# Side-chain recognition between a minibinder and a TetR-type protein

The surface covered by this binder, on an HTH tetR-type domain-containing protein, is built mostly from helices. Leucine, methionine and aromatic side chains line much of it, interspersed with charged and polar groups.

Target sequence: MKINEEPTTAATREIKTGRRRGSGSSRQTVLDAARARFASDGFAATTMRRVAADAGVDVSMVMQFFRSKDELFAAVMNIPDSALEKLSAVFDGADEQLGERVVRAFFQAWEGAPEESEPLMAMLRNAMVNEQARQHLRDYIESRLSAGGSESLGPDARLRAGLALSMLVGLVTGRQIIGVPVLATANQETLVAMVAPAIQHILLPANQGAIATD

The starting design was a 63-residue minibinder with two helices joined by a loop.

Starting sequence: GPTPSERRRAAARALVEAFKAKRDDFVRRVLDGDGDETPDELFFKGIVLVFPFMYYFLLLAAQ

The predicted pose of the binder on its target:
Amino acid sequence: MKINEEPTTAATREIKTGRRRGSGSSRQTVLDAARARFASDGFAATTMRRVAADAGVDVSMVMQFFRSKDELFAAVMNIPDSALEKLSAVFDGADEQLGERVVRAFFQAWEGAPEESEPLMAMLRNAMVNEQARQHLRDYIESRLSAGGSESLGPDARLRAGLALSMLVGLVTGRQIIGVPVLATANQETLVAMVAPAIQHILLPANQGAIATD
Amino acid sequence: GPTPSERRRAAARALVEAFKAKRDDFVRRVLDGDGDETPDELFFKGIVLVFPFMYYFLLLAAQ
């Protein structure tokens, strides 16, 4: 019926790929394995050989798709639009619940669906152990804030944003990277209830009268 | 005119679009092997991409 002479081989490859990833290709299987490994171990501890083993392929096949660990990491960093659009939706709603929506969005971003959360976790783990990455991040933030375009910001806005980020990153770090038992096993809704009022106060302090005296 | 909430929503959408453009450019430069940047520079740009986005996202919320 068909002129294709390898229906059994093609069917076997499709079945194996389908069981592992549904309809994904070998390249996608490698990306999924890399994303998970970077998320669990960080950039420095991840090797092309370990990714190949996780993906069930030879390391030579990984090297056919990605010429270096840097290229593989860059491909993993392709954060899906859906993740970014969920973050922007945080601003859909009343300001009185902004802190709660921010906390929920950060949980969803770092602890939600693997294709959205694993790239962010890999970046966080890598920043923790890579001094050059930390130095570039500090310099980039300072140069952008100092270069202007933000002169119209109210007082303390930069500090409040930094404090909120530090608290949210700290929460994710304690739960997912360090694995502090009381934090890691805590119910997410309980943590939202406890943390959201603090984030709300930092981002939109009720005592805006202190700002008016500025 | 737009309310403060409407301004924040519009700014957040613009921030997301700016980040998408930088992400796409970063991925393209890595995949194309642009001779202007070393692999190390491209790697650090990827890390530096996400944290400033999260910081500016929270900065919009703090306004």

Each round mutated the current lead, the best design up to that point, and was judged against it. All structures and binding outcomes were computed predictions, not measurements.

## Round 1: R23I+Y55R+L60I

Predicted binding went down with R23I+Y55R+L60I, and the starting design stayed. Binder Arg23 had formed a salt bridge with target Asp81, Tyr55 had nestled against target Leu145, Ala161 and Leu165, and Leu60 had touched target Phe91. The variant could not be placed reliably, so its contacts were unknown. Putting a charge in the tyrosine's nonpolar site was one plausible cost.

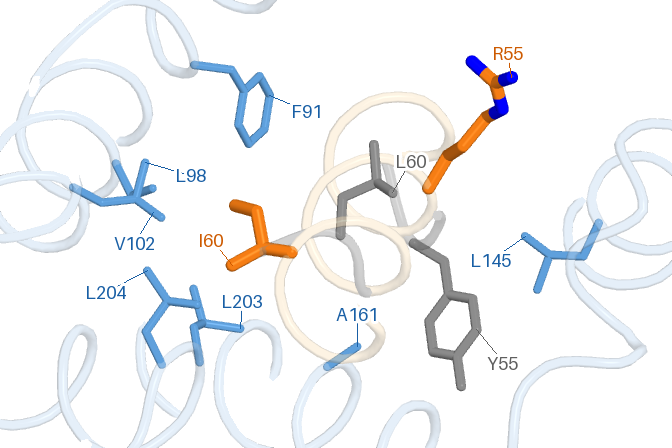
Y55R and L60I near target Phe91, Leu145 and Ala161, with old side chains gray, new ones orange and target residues blue. Here and below, any dashes link polar atoms that lie close in one sampled model; the text goes by what most predictions agree on, which may be fewer bonds.

## Round 2: F44E

F44E was a predicted improvement and became the current lead. The phenylalanine, on the binder's second helix, had lain against target Gln132, Ala133 and His136, whereas glutamate only grazed Asn130 and Gln132. This fairly polar patch may have suited a hydrated carboxylate better than a ring.

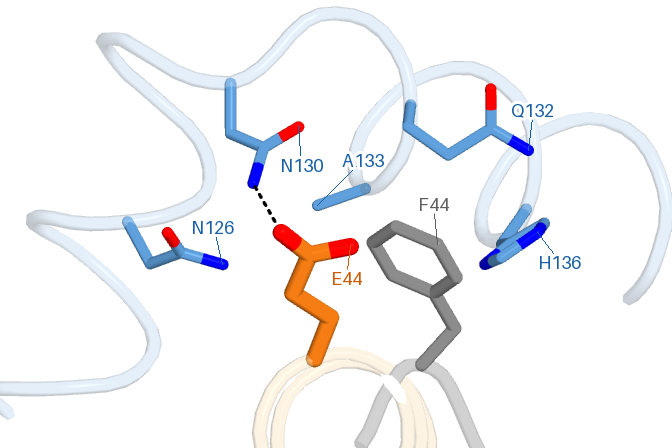
F44E beside target Asn130, Gln132 and His136.

## Round 3: L31I+Y55V+Y56W

L31I+Y55V+Y56W pushed modelled binding downward and was dropped. Binder Val55 reached only target Ile141, giving up the tyrosine's broad packing and its hydrogen bond to the target's Arg158 backbone. Binder Trp56 still met target Arg144 but lacked the earlier backbone hydrogen bonds, and position 31 moved from target Glu71 to Ala74. Losing either tyrosine could have mattered.

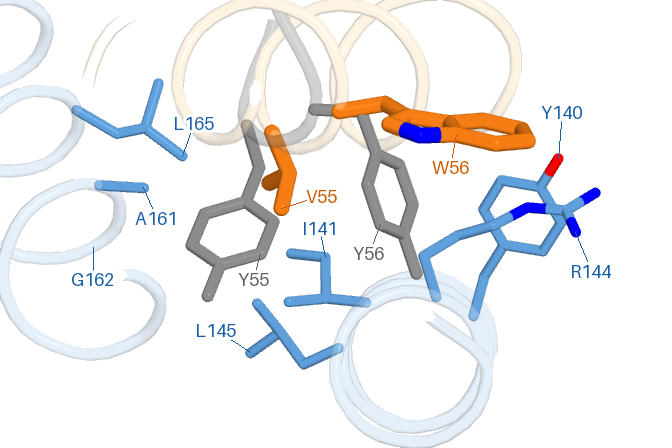
Y55V and Y56W among target Ile141, Arg144 and Leu165.

## Round 4: I47M+V50P+A62R

With I47M+V50P+A62R, expected binding fell sharply, and the current lead stood. The binder shifted on the target: position 47 let go of target Met123 and Asn126, position 50 traded Leu120 and Met123 for Met77, and position 62 lost its backbone hydrogen bond to Arg160. Proline may have distorted the second helix, although its effect was not isolated.

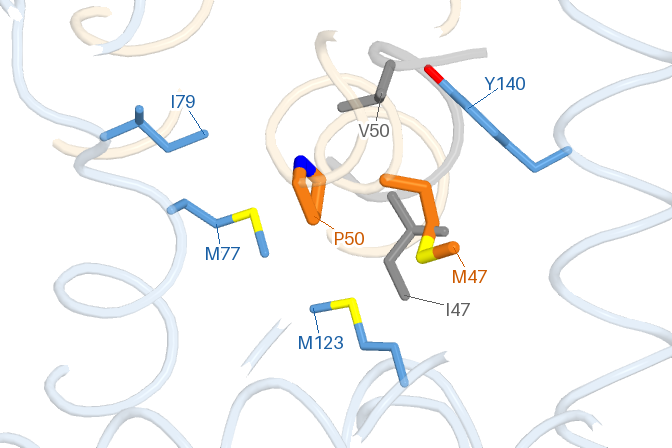
I47M and V50P near target Met77 and Met123, with the old binder laid onto the new pose.

## Round 5: A12S+I47Y+L58W

The prediction for A12S+I47Y+L58W was a setback, so none was kept. Binder Ser12 gained a hydrogen bond to target Ser88, but the tyrosine at 47 found no stable partner. Binder Trp58 lay against target Leu145 and Leu153, abandoning the leucine's contacts with Ala164 and Leu165. Either large ring may have fitted poorly.

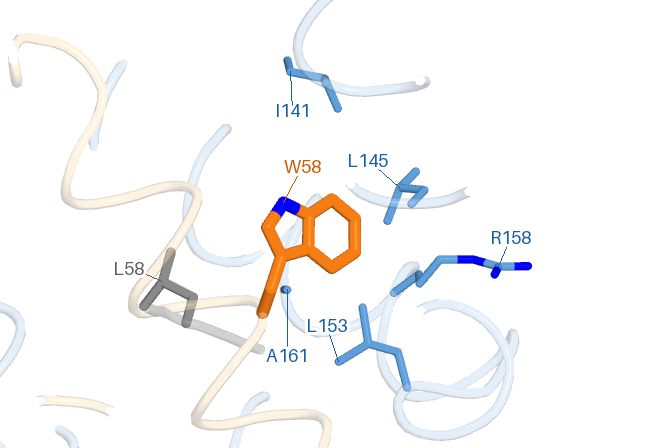
L58W near target Leu145, Leu153 and Ala161, with the old binder superposed on the new pose.

## Round 6: M54F

M54F moved predicted binding upward and was carried forward. Methionine had touched only target Trp110 in the current lead, while phenylalanine also reached Leu87, Phe106, Ala109 and Leu120. A rigid, broad ring probably filled this hydrophobic pocket more completely than a flexible chain.

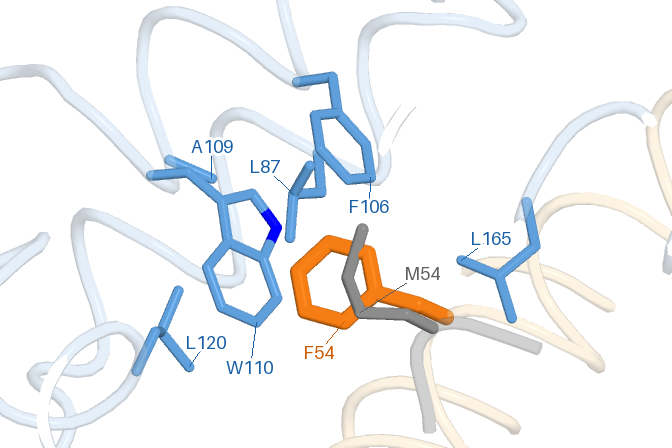
M54F amid target Leu87, Phe106, Trp110 and Leu120.

## Round 7: F26L

Computed binding declined with F26L, so the binder kept Phe26. Both side chains reached target Met77 from the first helix, but neighbouring binder Val27 lost touch with target Asn78, amid other gains and losses. The contacts gave no clear explanation.

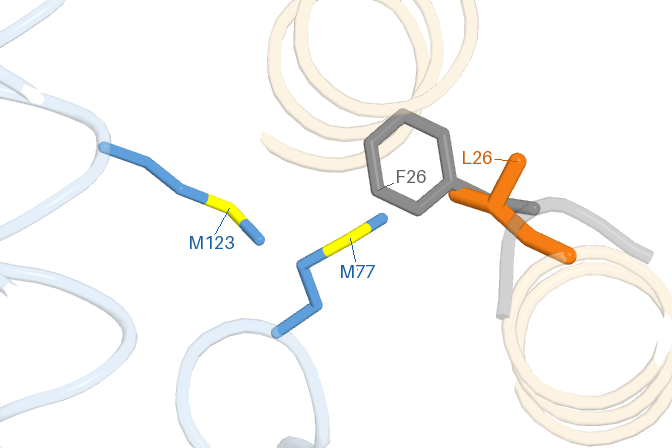
F26L beside target Met77 and Met123.

## Round 8: R13D+G46M+L60I

R13D+G46M+L60I amounted to a predicted improvement, and all three entered the current lead. Binder Gly46 had scarcely reached target Met123, whereas methionine settled against it, Phe73 and Met77. Binder Asp13 added a hydrogen bond to target Ser88, and position 60 stayed on target Phe91. Covering more nonpolar surface was an attractive explanation, but no single mutation could be credited.

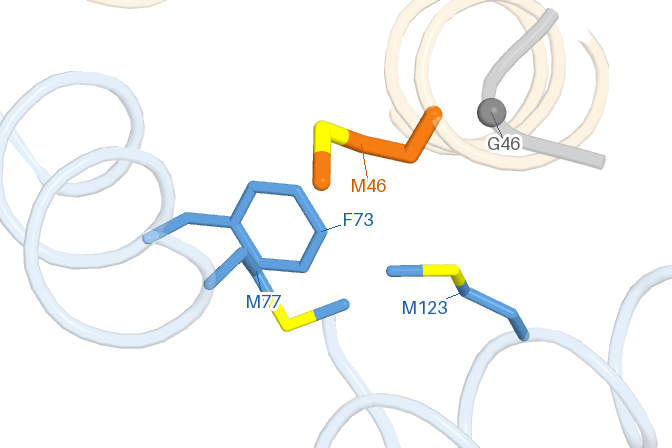
G46M with target Phe73, Met77 and Met123.

## Round 9: R9K

R9K left modelled binding essentially where it was and was not adopted. On the first helix, lysine preserved the salt bridge to target Asp92 and hydrogen-bonded to Ser88, while binder Ser5 lost its bond to the target's Phe91 backbone. Either cation appeared to serve.

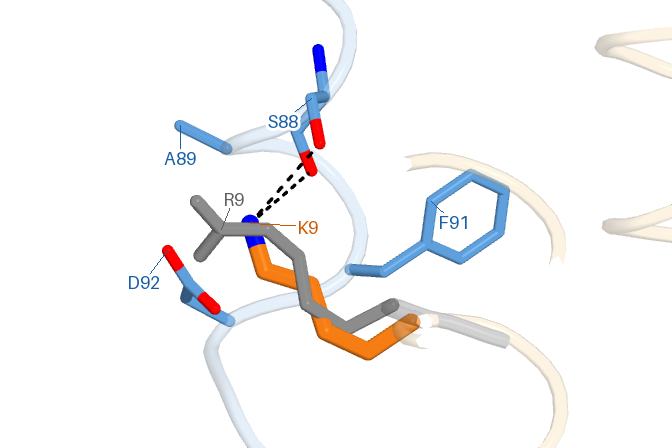
R9K near target Ser88, Phe91 and Asp92.

## Round 10: E37H

Predicted binding stayed about level with E37H, which was set aside. Glu37, in the binder's loop, had sat near the like charge of target Asp70; histidine merely brushed that residue and target Phe43. Any repulsion it relieved was apparently minor.

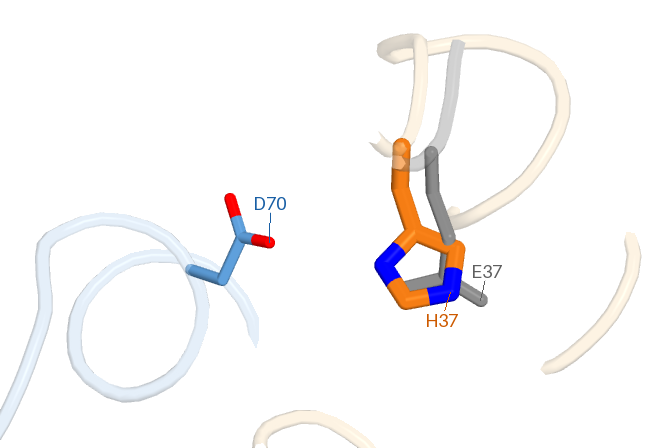
E37H opposite target Asp70.

## Round 11: E37D

E37D was a neutral change in the prediction, and the binder retained Glu37. The shorter acid made only glancing contact with target Asp70. Together with the histidine result, this suggested that the loop position contributed little.

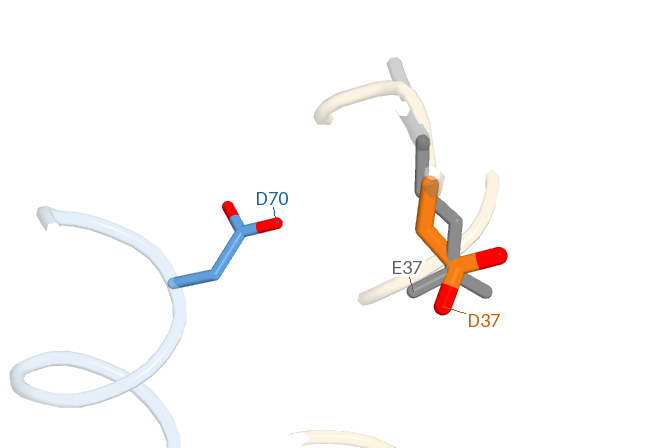
E37D beside target Asp70.

## Round 12: A62W

A62W drove expected binding downward and was discarded. At the end of the second helix, alanine had made a backbone hydrogen bond to target Arg160. Tryptophan spread over target Ala157, Arg160, Ala161 and Leu203, but that bond disappeared, and the flanking binder residues lost target Phe91 and Leu153. The added bulk seemed to unseat the helix tip.

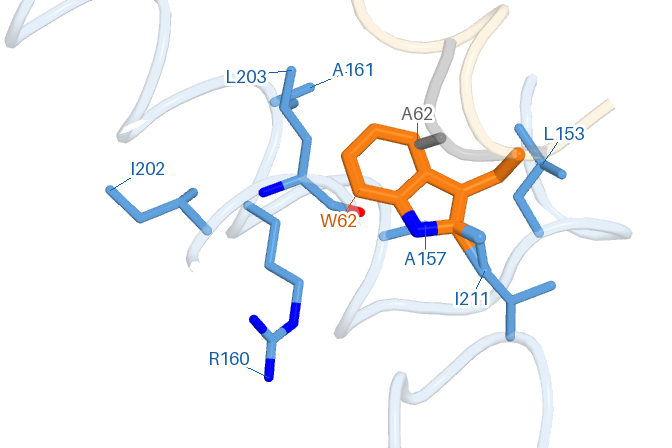
A62W near target Ala157, Arg160 and Leu203, with the old binder overlaid on the new pose.

## Round 13: F54R

Predicted binding dropped steeply with F54R, and phenylalanine stayed. Arginine held on to target Leu120 alone, losing Leu87, Phe106, Ala109 and Trp110. A charged group is costly to strip of water, and this nonpolar pocket presumably offered little in return.

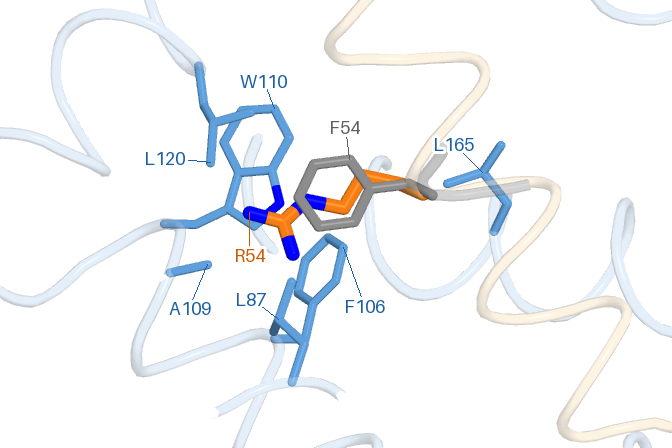
F54R with target Leu87, Phe106, Trp110 and Leu120.

## Round 14: R23Q

The computed verdict on R23Q was neutral, leaving the current lead in place. Glutamine gave up the salt bridge from the first helix to target Asp81 but kept the hydrogen bond to the target's Ile79 backbone. The charge therefore looked dispensable.

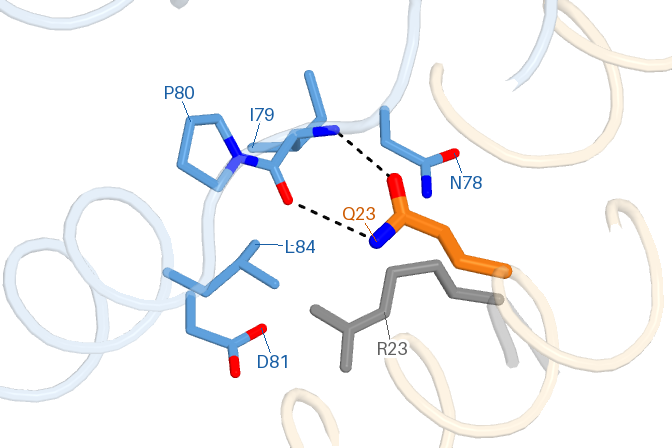
R23Q beside target Asn78, Ile79 and Asp81.

## Round 15: P52I

P52I raised predicted binding and joined the current lead. Both residues rested on target Leu137 and Tyr140, so new partners at this position did not explain the gain. Proline lacks the amide hydrogen needed for helical hydrogen bonding, and replacing it may have steadied the second helix.

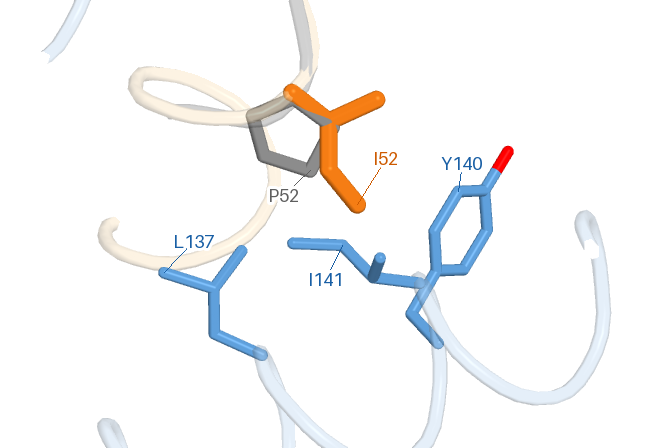
P52I against target Leu137 and Tyr140.

## Round 16: I52F

Modelled binding held roughly steady with I52F, and isoleucine remained. The ring kept target Tyr140 and exchanged Leu137 for Arg144. Such tolerance fitted the idea that removing proline mattered more than the shape of its hydrophobic replacement.

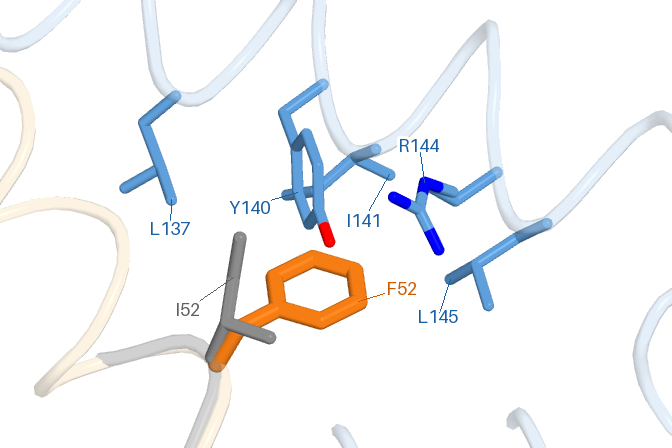
I52F near target Leu137, Tyr140 and Arg144.

## Round 17: R8E+R9H+F54A

R8E+R9H+F54A was a large predicted setback and was rejected. The binder changed position, and its residues 8 and 9 disengaged, losing salt bridges to target Asp95 and Asp92. Binder Ala54 touched only target Leu165, without the ring's aromatic partners. The emptied pocket and broken ion pairs could both have contributed.

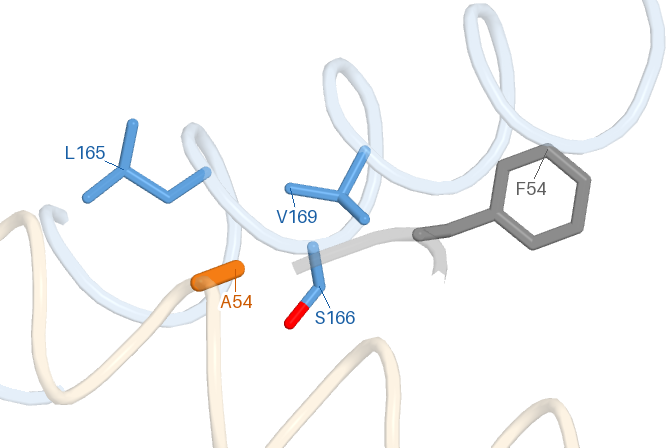
F54A near target Leu165, Ser166 and Val169, with the old binder laid onto the new pose.

## Round 18: R23Q

R23Q, now in a binder carrying Ile52, pushed predicted binding neither way and was not retained. Glutamine again lost the salt bridge to target Asp81, while hydrogen-bonding to target Asn78 and the Ile79 backbone. A neutral donor once more seemed sufficient.

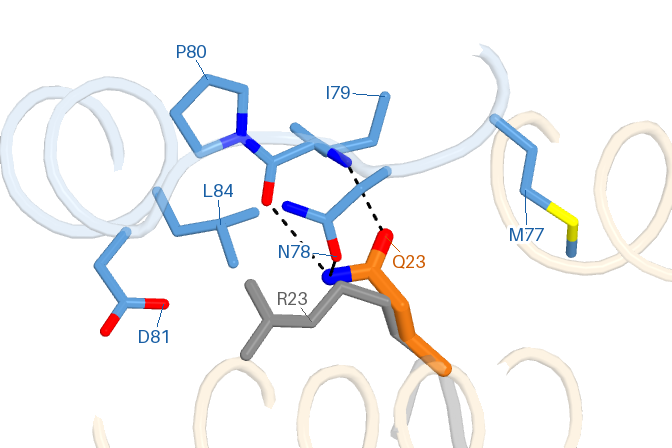
R23Q with target Asn78, Ile79 and Asp81.

## The resulting design

The best design came from round 15 and carried R13D+F44E+G46M+P52I+M54F+L60I. Its predicted binding was far better than that of the start, and its interface was modelled with confidence.

Final sequence: GPTPSERRRAAADALVEAFKAKRDDFVRRVLDGDGDETPDELFEKMIVLVFIFFYYFLLIAAQ

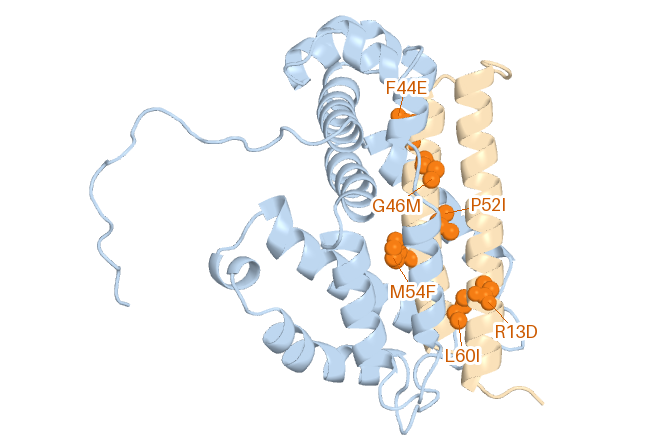
The whole final complex, with the target pale blue, the binder pale orange and side chains that differ from the start as orange spheres.

## What the target wants

The predictions favored a hydrophobic second helix. The clearest preference was for phenylalanine at binder position 54, facing target Leu87, Phe106, Trp110 and Leu120. Isoleucine or phenylalanine was preferred to proline at 52, and glutamate to phenylalanine at the more polar site 44. Support for binder Met46, Ile47, Val50, Tyr55 and Leu58 was less direct, coming only from combined mutations.

On the first helix, they favored Phe26 over leucine, accepted arginine or glutamine as a hydrogen-bond donor at 23, and were consistent with a need for cations at 8 and 9 opposite target Asp95 and Asp92. Loop position 37 was tolerant. The choices to avoid were arginine at 54 and bulk at 62 and, less certainly, a small residue at 54, proline at 50, and a small or charged residue at 55.